User: The target is prophage minor tail protein Z (GPZ), possibly one domain of it. Its sequence: MITYEYDRNTLARVEKKLGSLKSEAPKALKNAINQTAKQARKDLATEAQKTYVVKSGRFNKAMTIKNATQGSLEAIIKATGAPMELKDYKVSPATARTGANRPDLTKAKVLKAGSMKGLQKGNIKAFVAKFSSGHASVAQRRGSARLPLKVLFSNSIPKMLGNEKRVYGIVRPTIEQNLQENVDKQVRKILEA
The starting binder is a 63-residue minibinder. Its sequence: MDKEELQDYFSQVINEFINDDDDDDFFSVTPDEFREEAKKRFGKKLSPGDLQEVIEMFEKKFR

Backbone model:
């Protein structure tokens, strides 16, 4: 869950700028915060899509916005989702292979900038397997027994969106700048009406 | 149990298998491990039928 809140000094500054129209400050802030949250959702999805090898649209679909009201003056971007199967990132080969077409080592990566990593734990290699359900996964034997297979996962969309180094931390300065710009726009709109 | 509740419980069980903070890494889950973790976490909270629905979400997919 990603929460955006205004700085308490921001309300006072908006009231000062509005002067005799200071009763409009909560409305101006609500509108600015909500526009900022809409921009933030888009910017988060764009940055996450640039960072992770995840199918297009999944970051947007995972986020919802609870809009600010004049009373709350807080917008919340909530992201939901379980850890994703490794197959939903980049895997090579991406399909089950047998015989001479089978590579020595199946590889995967989660980051667009990252190198493909060989999927091996000790002597046990992972591979794309198709289950009797029809579902395909990156899977690995637990030991010498053929079954049950271990299914490989990586992080969830909420954890990816909230990553300080790779996504949220990069987008945060833009969110702060957009709030200031949207506040100024709302104040100007009120003063010029 | 509606689908949104089922997905939420499923997600909470899978999240217990995350072992580090690095997004570049991965982890593994077996049907047996999922079943045991679901029982451990929700065995007292959920009815046996609801718990079995959560467990079957994993087991039917990966069987």
């Amino acid at each position: 869950m990603i929460t955006y809140e205004y700085d308490r000094n921001t309300l006072a500054r908006v009231e000062k700028k509005l002067g005799s129209l200071k009763s409009e400050a909560p409305k101006a802030l609500k509108n600015a915060i909500n526009q900022t949250a809409k921009q933030a959702r888009k910017d988060l999805a764009t940055e996450a899509q640039k960072t992770y090898v995840v199918k297009s649209g999944r970051f947007n679909k995972a986020m919802t916005i609870k809009n600010a009201t004049q009373g709350s003056l807080e917008a919340i971007i909530k992201a939901t989702g379980a850890p994703m199967e490794l197959k939903d990132y980049k895997v090579s080969p991406a399909t089950a292979r047998t015989g001479a077409n089978r590579p020595d080592l199946t590889k995967a990566k989660v980051l667009k900038a990252g190198s493909m990593k060989g999927l091996q734990k000790g002597n046990i290699k992972a591979f794309v397997a198709k289950f009797s359900s029809g579902h395909a996964s990156v899977a690995q034997r637990r030991g010498s027994a053929r079954l049950p297979l271990k299914v490989l996962f990586s992080n969830s969309i909420p954890k990816m969106l909230g990553n300080e180094k790779r996504v949220y931390g990069i987008v945060r300065p833009t969110i702060e700048q957009n709030l200031q710009e949207n506040v100024d726009k709302q104040v100007r709109k009120i003063l010029e009406a | 149990m509606d689908k949104e509740e089922l997905q939420d419980y499923f997600s909470q069980v899978i999240n217990e298998f995350i072992n580090d903070d690095d997004d570049d890494d991965f982890f593994s889950v077996t049907p047996d491990e999922f079943r045991e973790e679901a029982k451990k976490r929700f065995g007292k909270k959920l009815s046996p039928g609801d718990l079995q629905e959560v467990i079957e979400m994993f087991e039917k997919k990966f069987r």
Where does the binder sit?

Reply: It lies against a target strand running from Leu149 to Phe153, and the binder's own short strand pairs with it: backbone hydrogen bonds join binder Phe27 to target Phe153 and binder Val29 to target Val151. Around that seam, binder helix 1 covers target Ala82 and Pro83, and Phe58 and Phe62 on helix 3 reach target Phe153. The rim is charged. Target Lys117, Arg142, Lys150, Lys159 and Arg166 are positive, while target Glu85 is negative and pairs with binder Lys61. None of this has been tested at the bench: the structures and the outcomes alike are model predictions.

User: Take Arg63, at the binder's C-terminal end. What does the edit Arg63 to Asn do?

Reply: Predicted affinity is essentially unchanged, so the baseline stays as it is. Arg63 holds target Ser132 and Ser133 through its backbone; Asn63 keeps the Ser132 bonds and loses the one to Ser133. The side chain has no listed contact of its own, which probably explains why swapping it matters little.

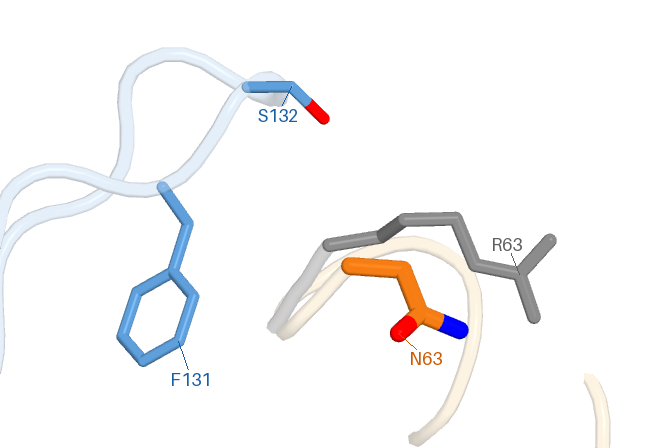
Arg63 to Asn in close-up, with the old side chain in gray, the new one in orange and target residues Phe131 and Ser132 in blue. These views use one predicted model apiece and draw its polar contacts as dashes; the description keeps to bonds found in a majority of the models.

User: Next, two edits together in the loop after helix 1: Ile18 to Arg and Asp25 to Glu.

Reply: This variant is predicted to strengthen binding, and both edits join the baseline. Ile18 rests on target Pro83. Arg18 leaves it and lies along target Lys159 instead, despite the like charges. Glu25 keeps the backbone hydrogen bond to target Ser154 that Asp25 makes. The contacts don't clearly explain the gain, and the pair can't be separated.

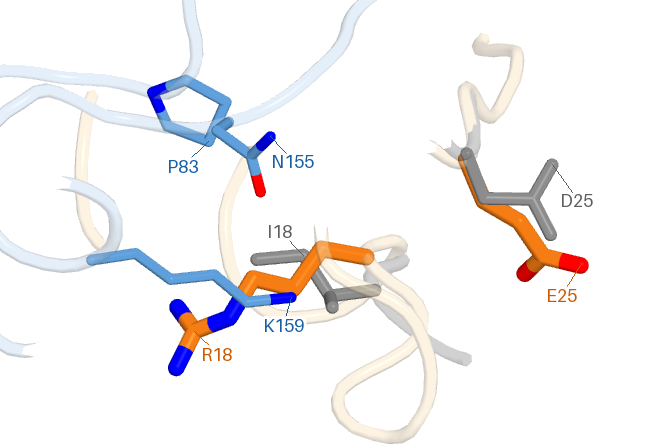
Ile18 to Arg and Asp25 to Glu, shown with target residues Pro83, Asn155 and Lys159.

User: On helix 1, what about Ile14 to Met?

Reply: Predicted affinity is higher, and Met14 is carried forward. Ile14 sits against target Pro83 and Phe153; Met14 keeps both and also touches target Ala82. A longer, unbranched side chain likely covers this greasy patch more fully. The edit is made alone, so the gain belongs to it.

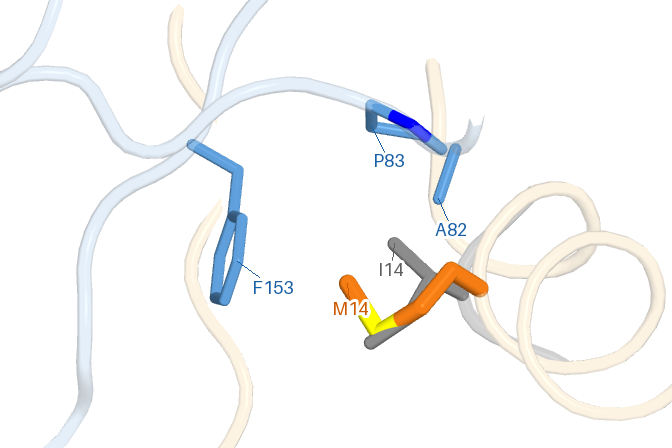
Ile14 to Met, beside target residues Ala82, Pro83 and Phe153.

User: Then two Asn residues become acidic: Asn15 to Glu on helix 1, and Asn19 to Glu in the loop after it.

Reply: The model expects tighter binding, and the baseline now includes both Glu residues. Glu15 still lies against target Pro83, as Asn15 does. Residue 19 has at most a fleeting contact with target Lys159 before the edit, and no steady one after. Nearby, the side chain of Arg18 gains a hydrogen bond to the backbone of target Ser154. Added negative charge may suit a target edge rich in Lys and Arg, but which of the two edits helps is unknown.

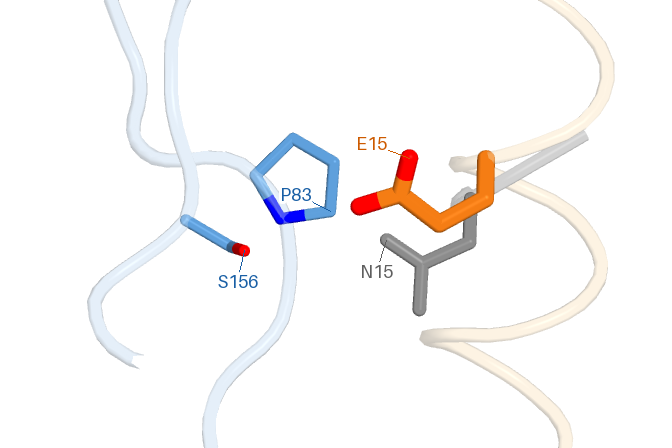
Asn15 to Glu, with target residues Pro83 and Ser156.

User: Lys61 is on helix 3. Does Lys61 to Arg, which keeps the positive charge, change anything?

Reply: Yes, predicted affinity is lower, and Lys61 stays in the baseline. Lys61 forms a salt bridge with target Glu85, packs against target His135 and hydrogen-bonds through its backbone to target Ser133. Arg61 keeps all of these and even adds a hydrogen bond to His135. The contact list therefore doesn't explain the loss.

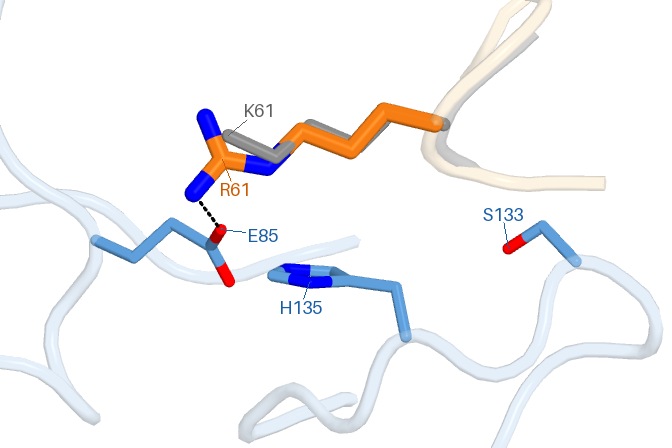
Lys61 to Arg, with target residues Glu85, Ser133 and His135.

User: Back to the loop: Arg18 to Leu together with Asp23 to Val, so two charged residues become greasy.

Reply: This variant is predicted to weaken binding, and neither edit is kept. Asp23 is a hub: it hydrogen-bonds to target Tyr52 and Asn163, forms a salt bridge with target Arg166, and bonds through its backbone to target Asn155. Val23 retains only that backbone bond. Leu18 regains contact with target Pro83 but gives up the hydrogen bond to Ser154. Losing a negative charge beside Arg166 probably hurts, though the two edits aren't tested apart.

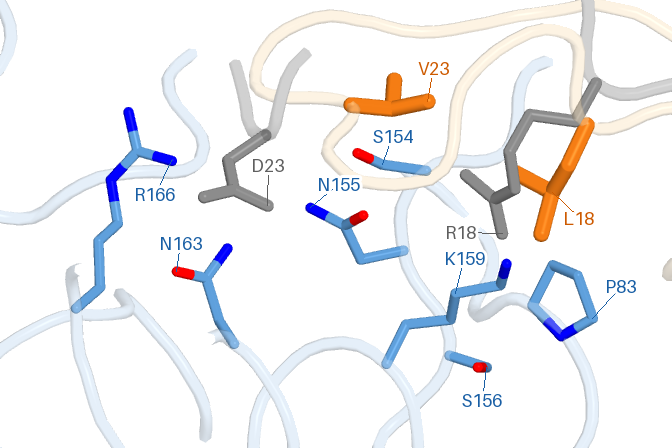
Asp23 to Val and Arg18 to Leu, among target residues Pro83, Ser154, Asn155, Ser156, Lys159, Asn163 and Arg166.

User: Now Phe27 to Met, on the binder's strand, with Glu33 to Asn on helix 2.

Reply: Predicted affinity is much lower, so the baseline keeps Phe27 and Glu33. Met27 holds the same listed partners as Phe27, namely target Pro83 and Phe153, including the backbone pairing with Phe153. Asn33 loses the salt bridge that Glu33 forms with target Arg142. Losing both an aromatic ring and a charge pair may contribute, but the variant can't say how much each one costs.

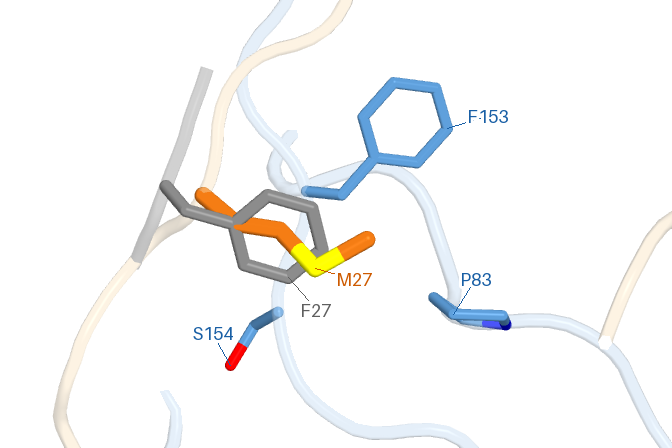
Phe27 to Met, with target residues Pro83, Phe153 and Ser154.

User: What does Lys60 to Asn do, on helix 3?

Reply: It makes no real difference to predicted affinity, and Lys60 remains. Either residue has only a marginal contact with target Ser133, so there is probably little here to gain or lose.

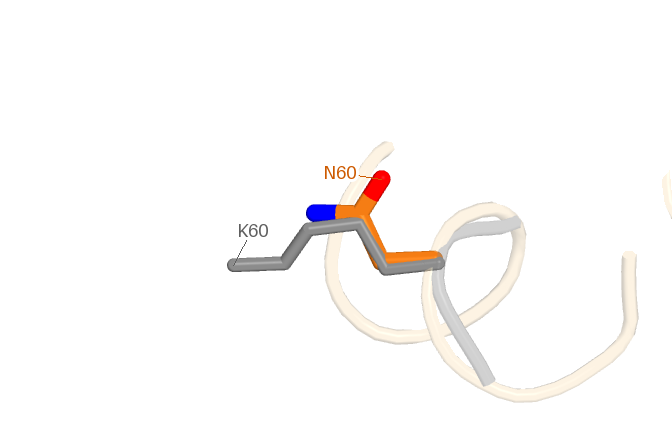
Lys60 to Asn, where no target residue is close enough to be drawn.

User: And Glu4 to Lys, near the start of helix 1? That reverses a charge.

Reply: Predicted affinity holds level, and the baseline doesn't change. Glu4 forms a salt bridge with target Lys78, while Lys4 has no steady contact with the target. That salt bridge, out at the edge, seems to contribute little.

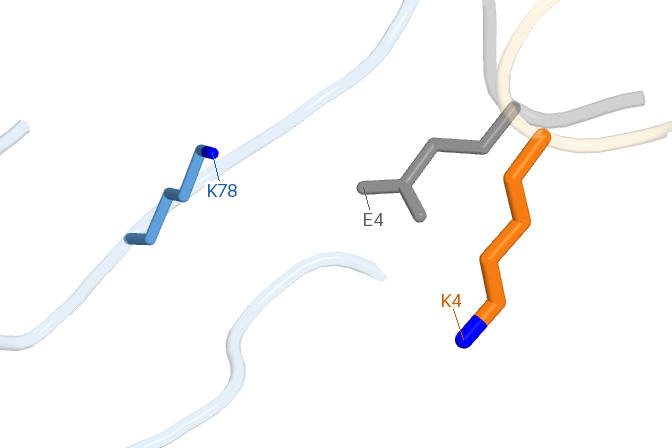
Glu4 to Lys, with target residue Lys78.

User: Consider Val29 to Ile on the strand, paired with Lys61 to Tyr on helix 3.

Reply: The variant is predicted to bind far more weakly, and both edits are dropped. Ile29 keeps its backbone pairing with target Val151 and its packing on target Phe153. Tyr61 loses the salt bridge to target Glu85, the backbone bond to Ser133 and the contact with His135, resting on Glu85 and Phe153 instead. The lost charge opposite Glu85 is a likely contributor, but Ile29 isn't tested alone.

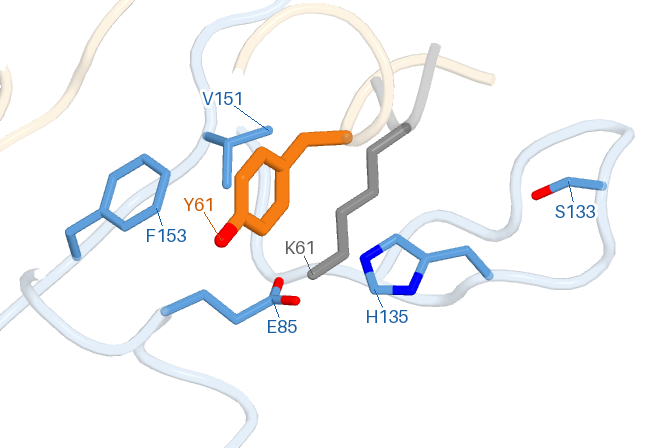
Lys61 to Tyr, with target residues Glu85, Ser133, His135, Val151 and Phe153.

User: Thr30 sits in the loop just after the strand. What about Thr30 to Asp?

Reply: Predicted affinity is higher, and Asp30 enters the baseline. Thr30 only packs on target Lys150. Asp30 keeps that contact, adds one with target Pro148 and forms a salt bridge with target Arg142. Its neighbours join in: Asp32 now pairs with Arg142, and Glu33 with Lys150. A negative charge between two positive residues is a plausible reason, and here the edit stands alone.

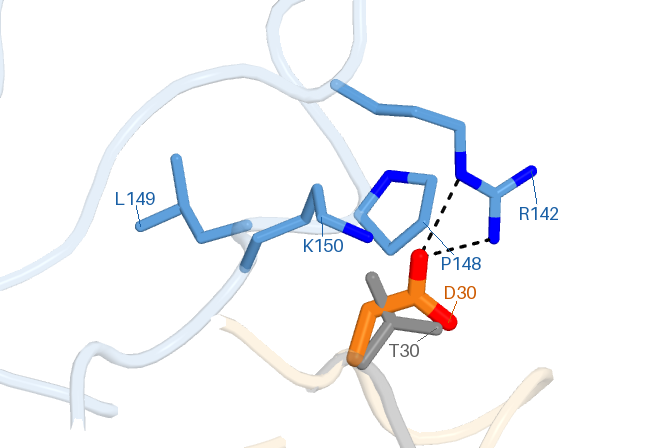
Thr30 to Asp, with target residues Arg142, Pro148, Leu149 and Lys150.

User: On helix 1, Ser11 to Ala removes a hydroxyl. Does that matter?

Reply: Hardly: predicted affinity is about the same, and Ser11 stays. Its side chain hydrogen-bonds to the backbone of target Ala82. Ala11 loses that bond but still packs on Ala82, so the bond appears to add little overall.

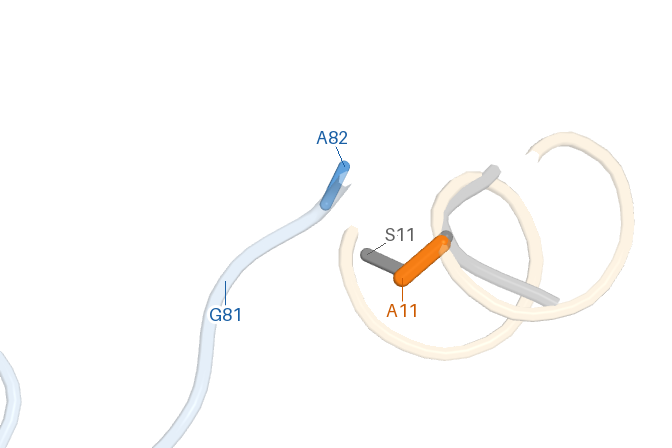
Ser11 to Ala, with target residues Gly81 and Ala82.

User: The baseline has moved on since the first variant. Does Arg63 to Asn behave differently now?

Reply: No, predicted affinity is again about level, and Arg63 is retained. Both residues make the same backbone hydrogen bonds to target Ser132, which fits the idea that the side chain matters little here.

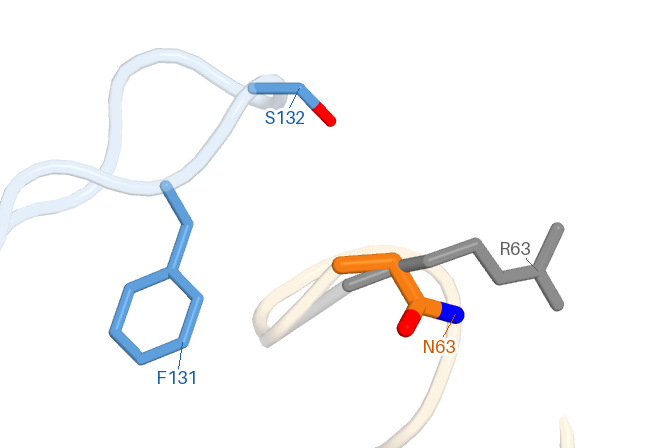
Arg63 to Asn on the newer baseline, with target residues Phe131 and Ser132.

User: Next come Asp24 to Ala in the loop and Phe27 to Val on the strand, together.

Reply: Predicted affinity drops sharply, and the baseline keeps Asp24 and Phe27. Asp24 packs on target Leu111; Phe27 covers target Pro83 and pairs with Phe153. With the edits in place, the model no longer positions either residue reliably. Val is smaller than Phe and has no ring, so it probably fills this spot poorly, but the share due to Ala24 is unknown.

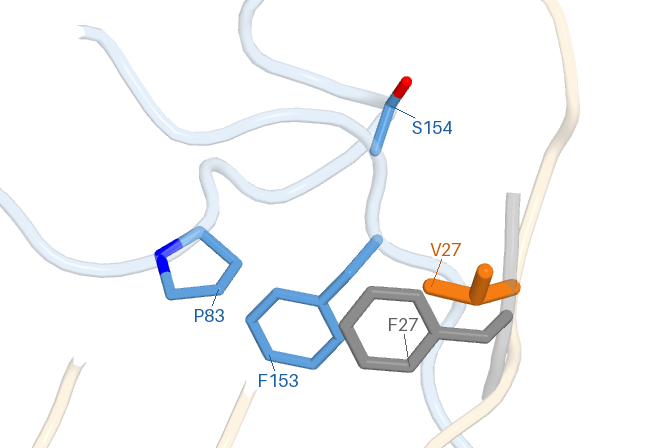
Phe27 to Val, with target residues Pro83, Phe153 and Ser154.

User: And Asp21 to Gln in the loop with Phe58 to Met on helix 3?

Reply: This one is predicted to weaken binding, and neither edit is adopted. Met58 still packs on target Phe153, as Phe58 does, and residue 21 has only a slight contact with target Lys159 either way. Meanwhile Lys61 loses its backbone bond to Ser133 and its contact with His135. The missing aromatic ring may be part of the cause, but the edits are not separated.

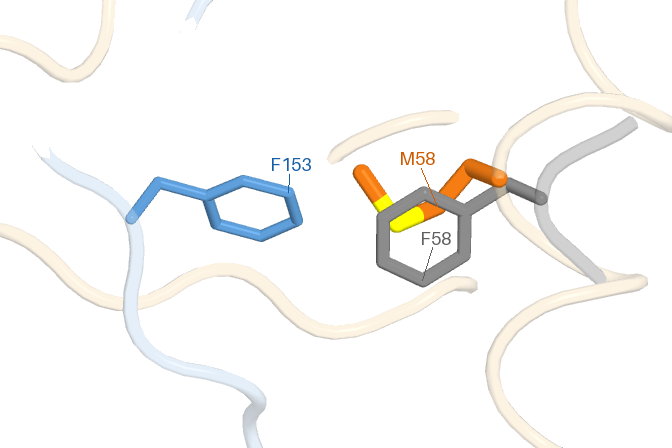
Phe58 to Met, with target residue Phe153.

User: What about Gln7 to Lys, on helix 1?

Reply: Predicted affinity barely moves, and Gln7 stays. Neither residue has a steady contact with the target, which likely explains the flat result.

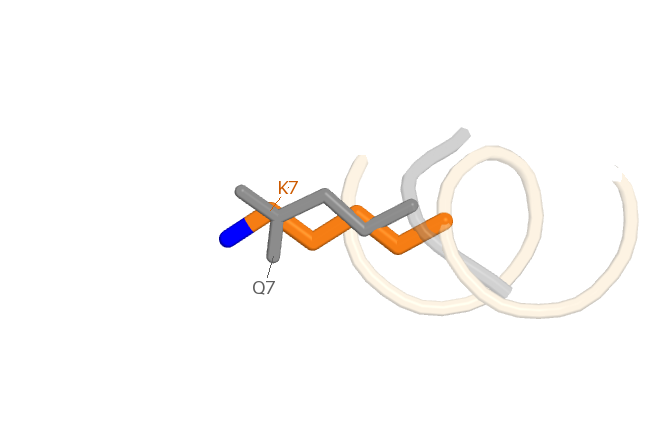
Gln7 to Lys, where no target residue is close enough to be drawn.

User: So which design comes out best overall?

Reply: The baseline carrying Met14, Glu15, Arg18, Glu19, Glu25 and Asp30. Its predicted affinity is far higher than the starting design's. Its sequence: MDKEELQDYFSQVMEEFREDDDDDEFFSVDPDEFREEAKKRFGKKLSPGDLQEVIEMFEKKFR

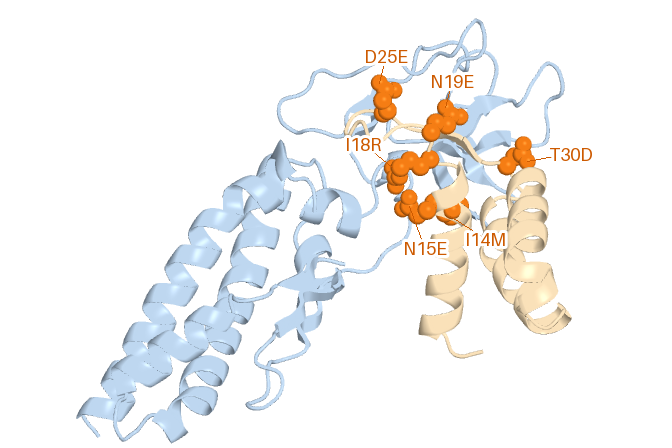
The whole final complex, with the target in pale blue, the binder in pale orange and the side chains that differ from the start as orange spheres.

User: What does this target want from a binder?

Reply: The predictions favor a greasy centre with an acidic rim. At the centre, position 14 favors Met over Ile against target Pro83 and Phe153. Position 27 seems to need Phe: Met and Val both come with large predicted losses, though each arrives with a second edit. Phe58 also looks worth keeping, with the same doubt.

On the rim, Asp30 is the clearest lesson, facing target Arg142 and Lys150. Asp23, among Tyr52, Asn163 and Arg166, looks valuable, and Glu33 may be too, but both are edited only in company. Arg18 with Glu25, and Glu15 with Glu19, are favored as pairs.

Lys61 is best left alone. Arg is predicted to be worse there even though it keeps the charge, and Tyr appears in a much weaker variant. Positions 4, 7, 11, 60 and 63 tolerate the edits tried, so they offer room for other needs. Above all, the predictions advise against trading the acidic residues that face the target's Lys and Arg for neutral ones, or shrinking the aromatic residues at the centre.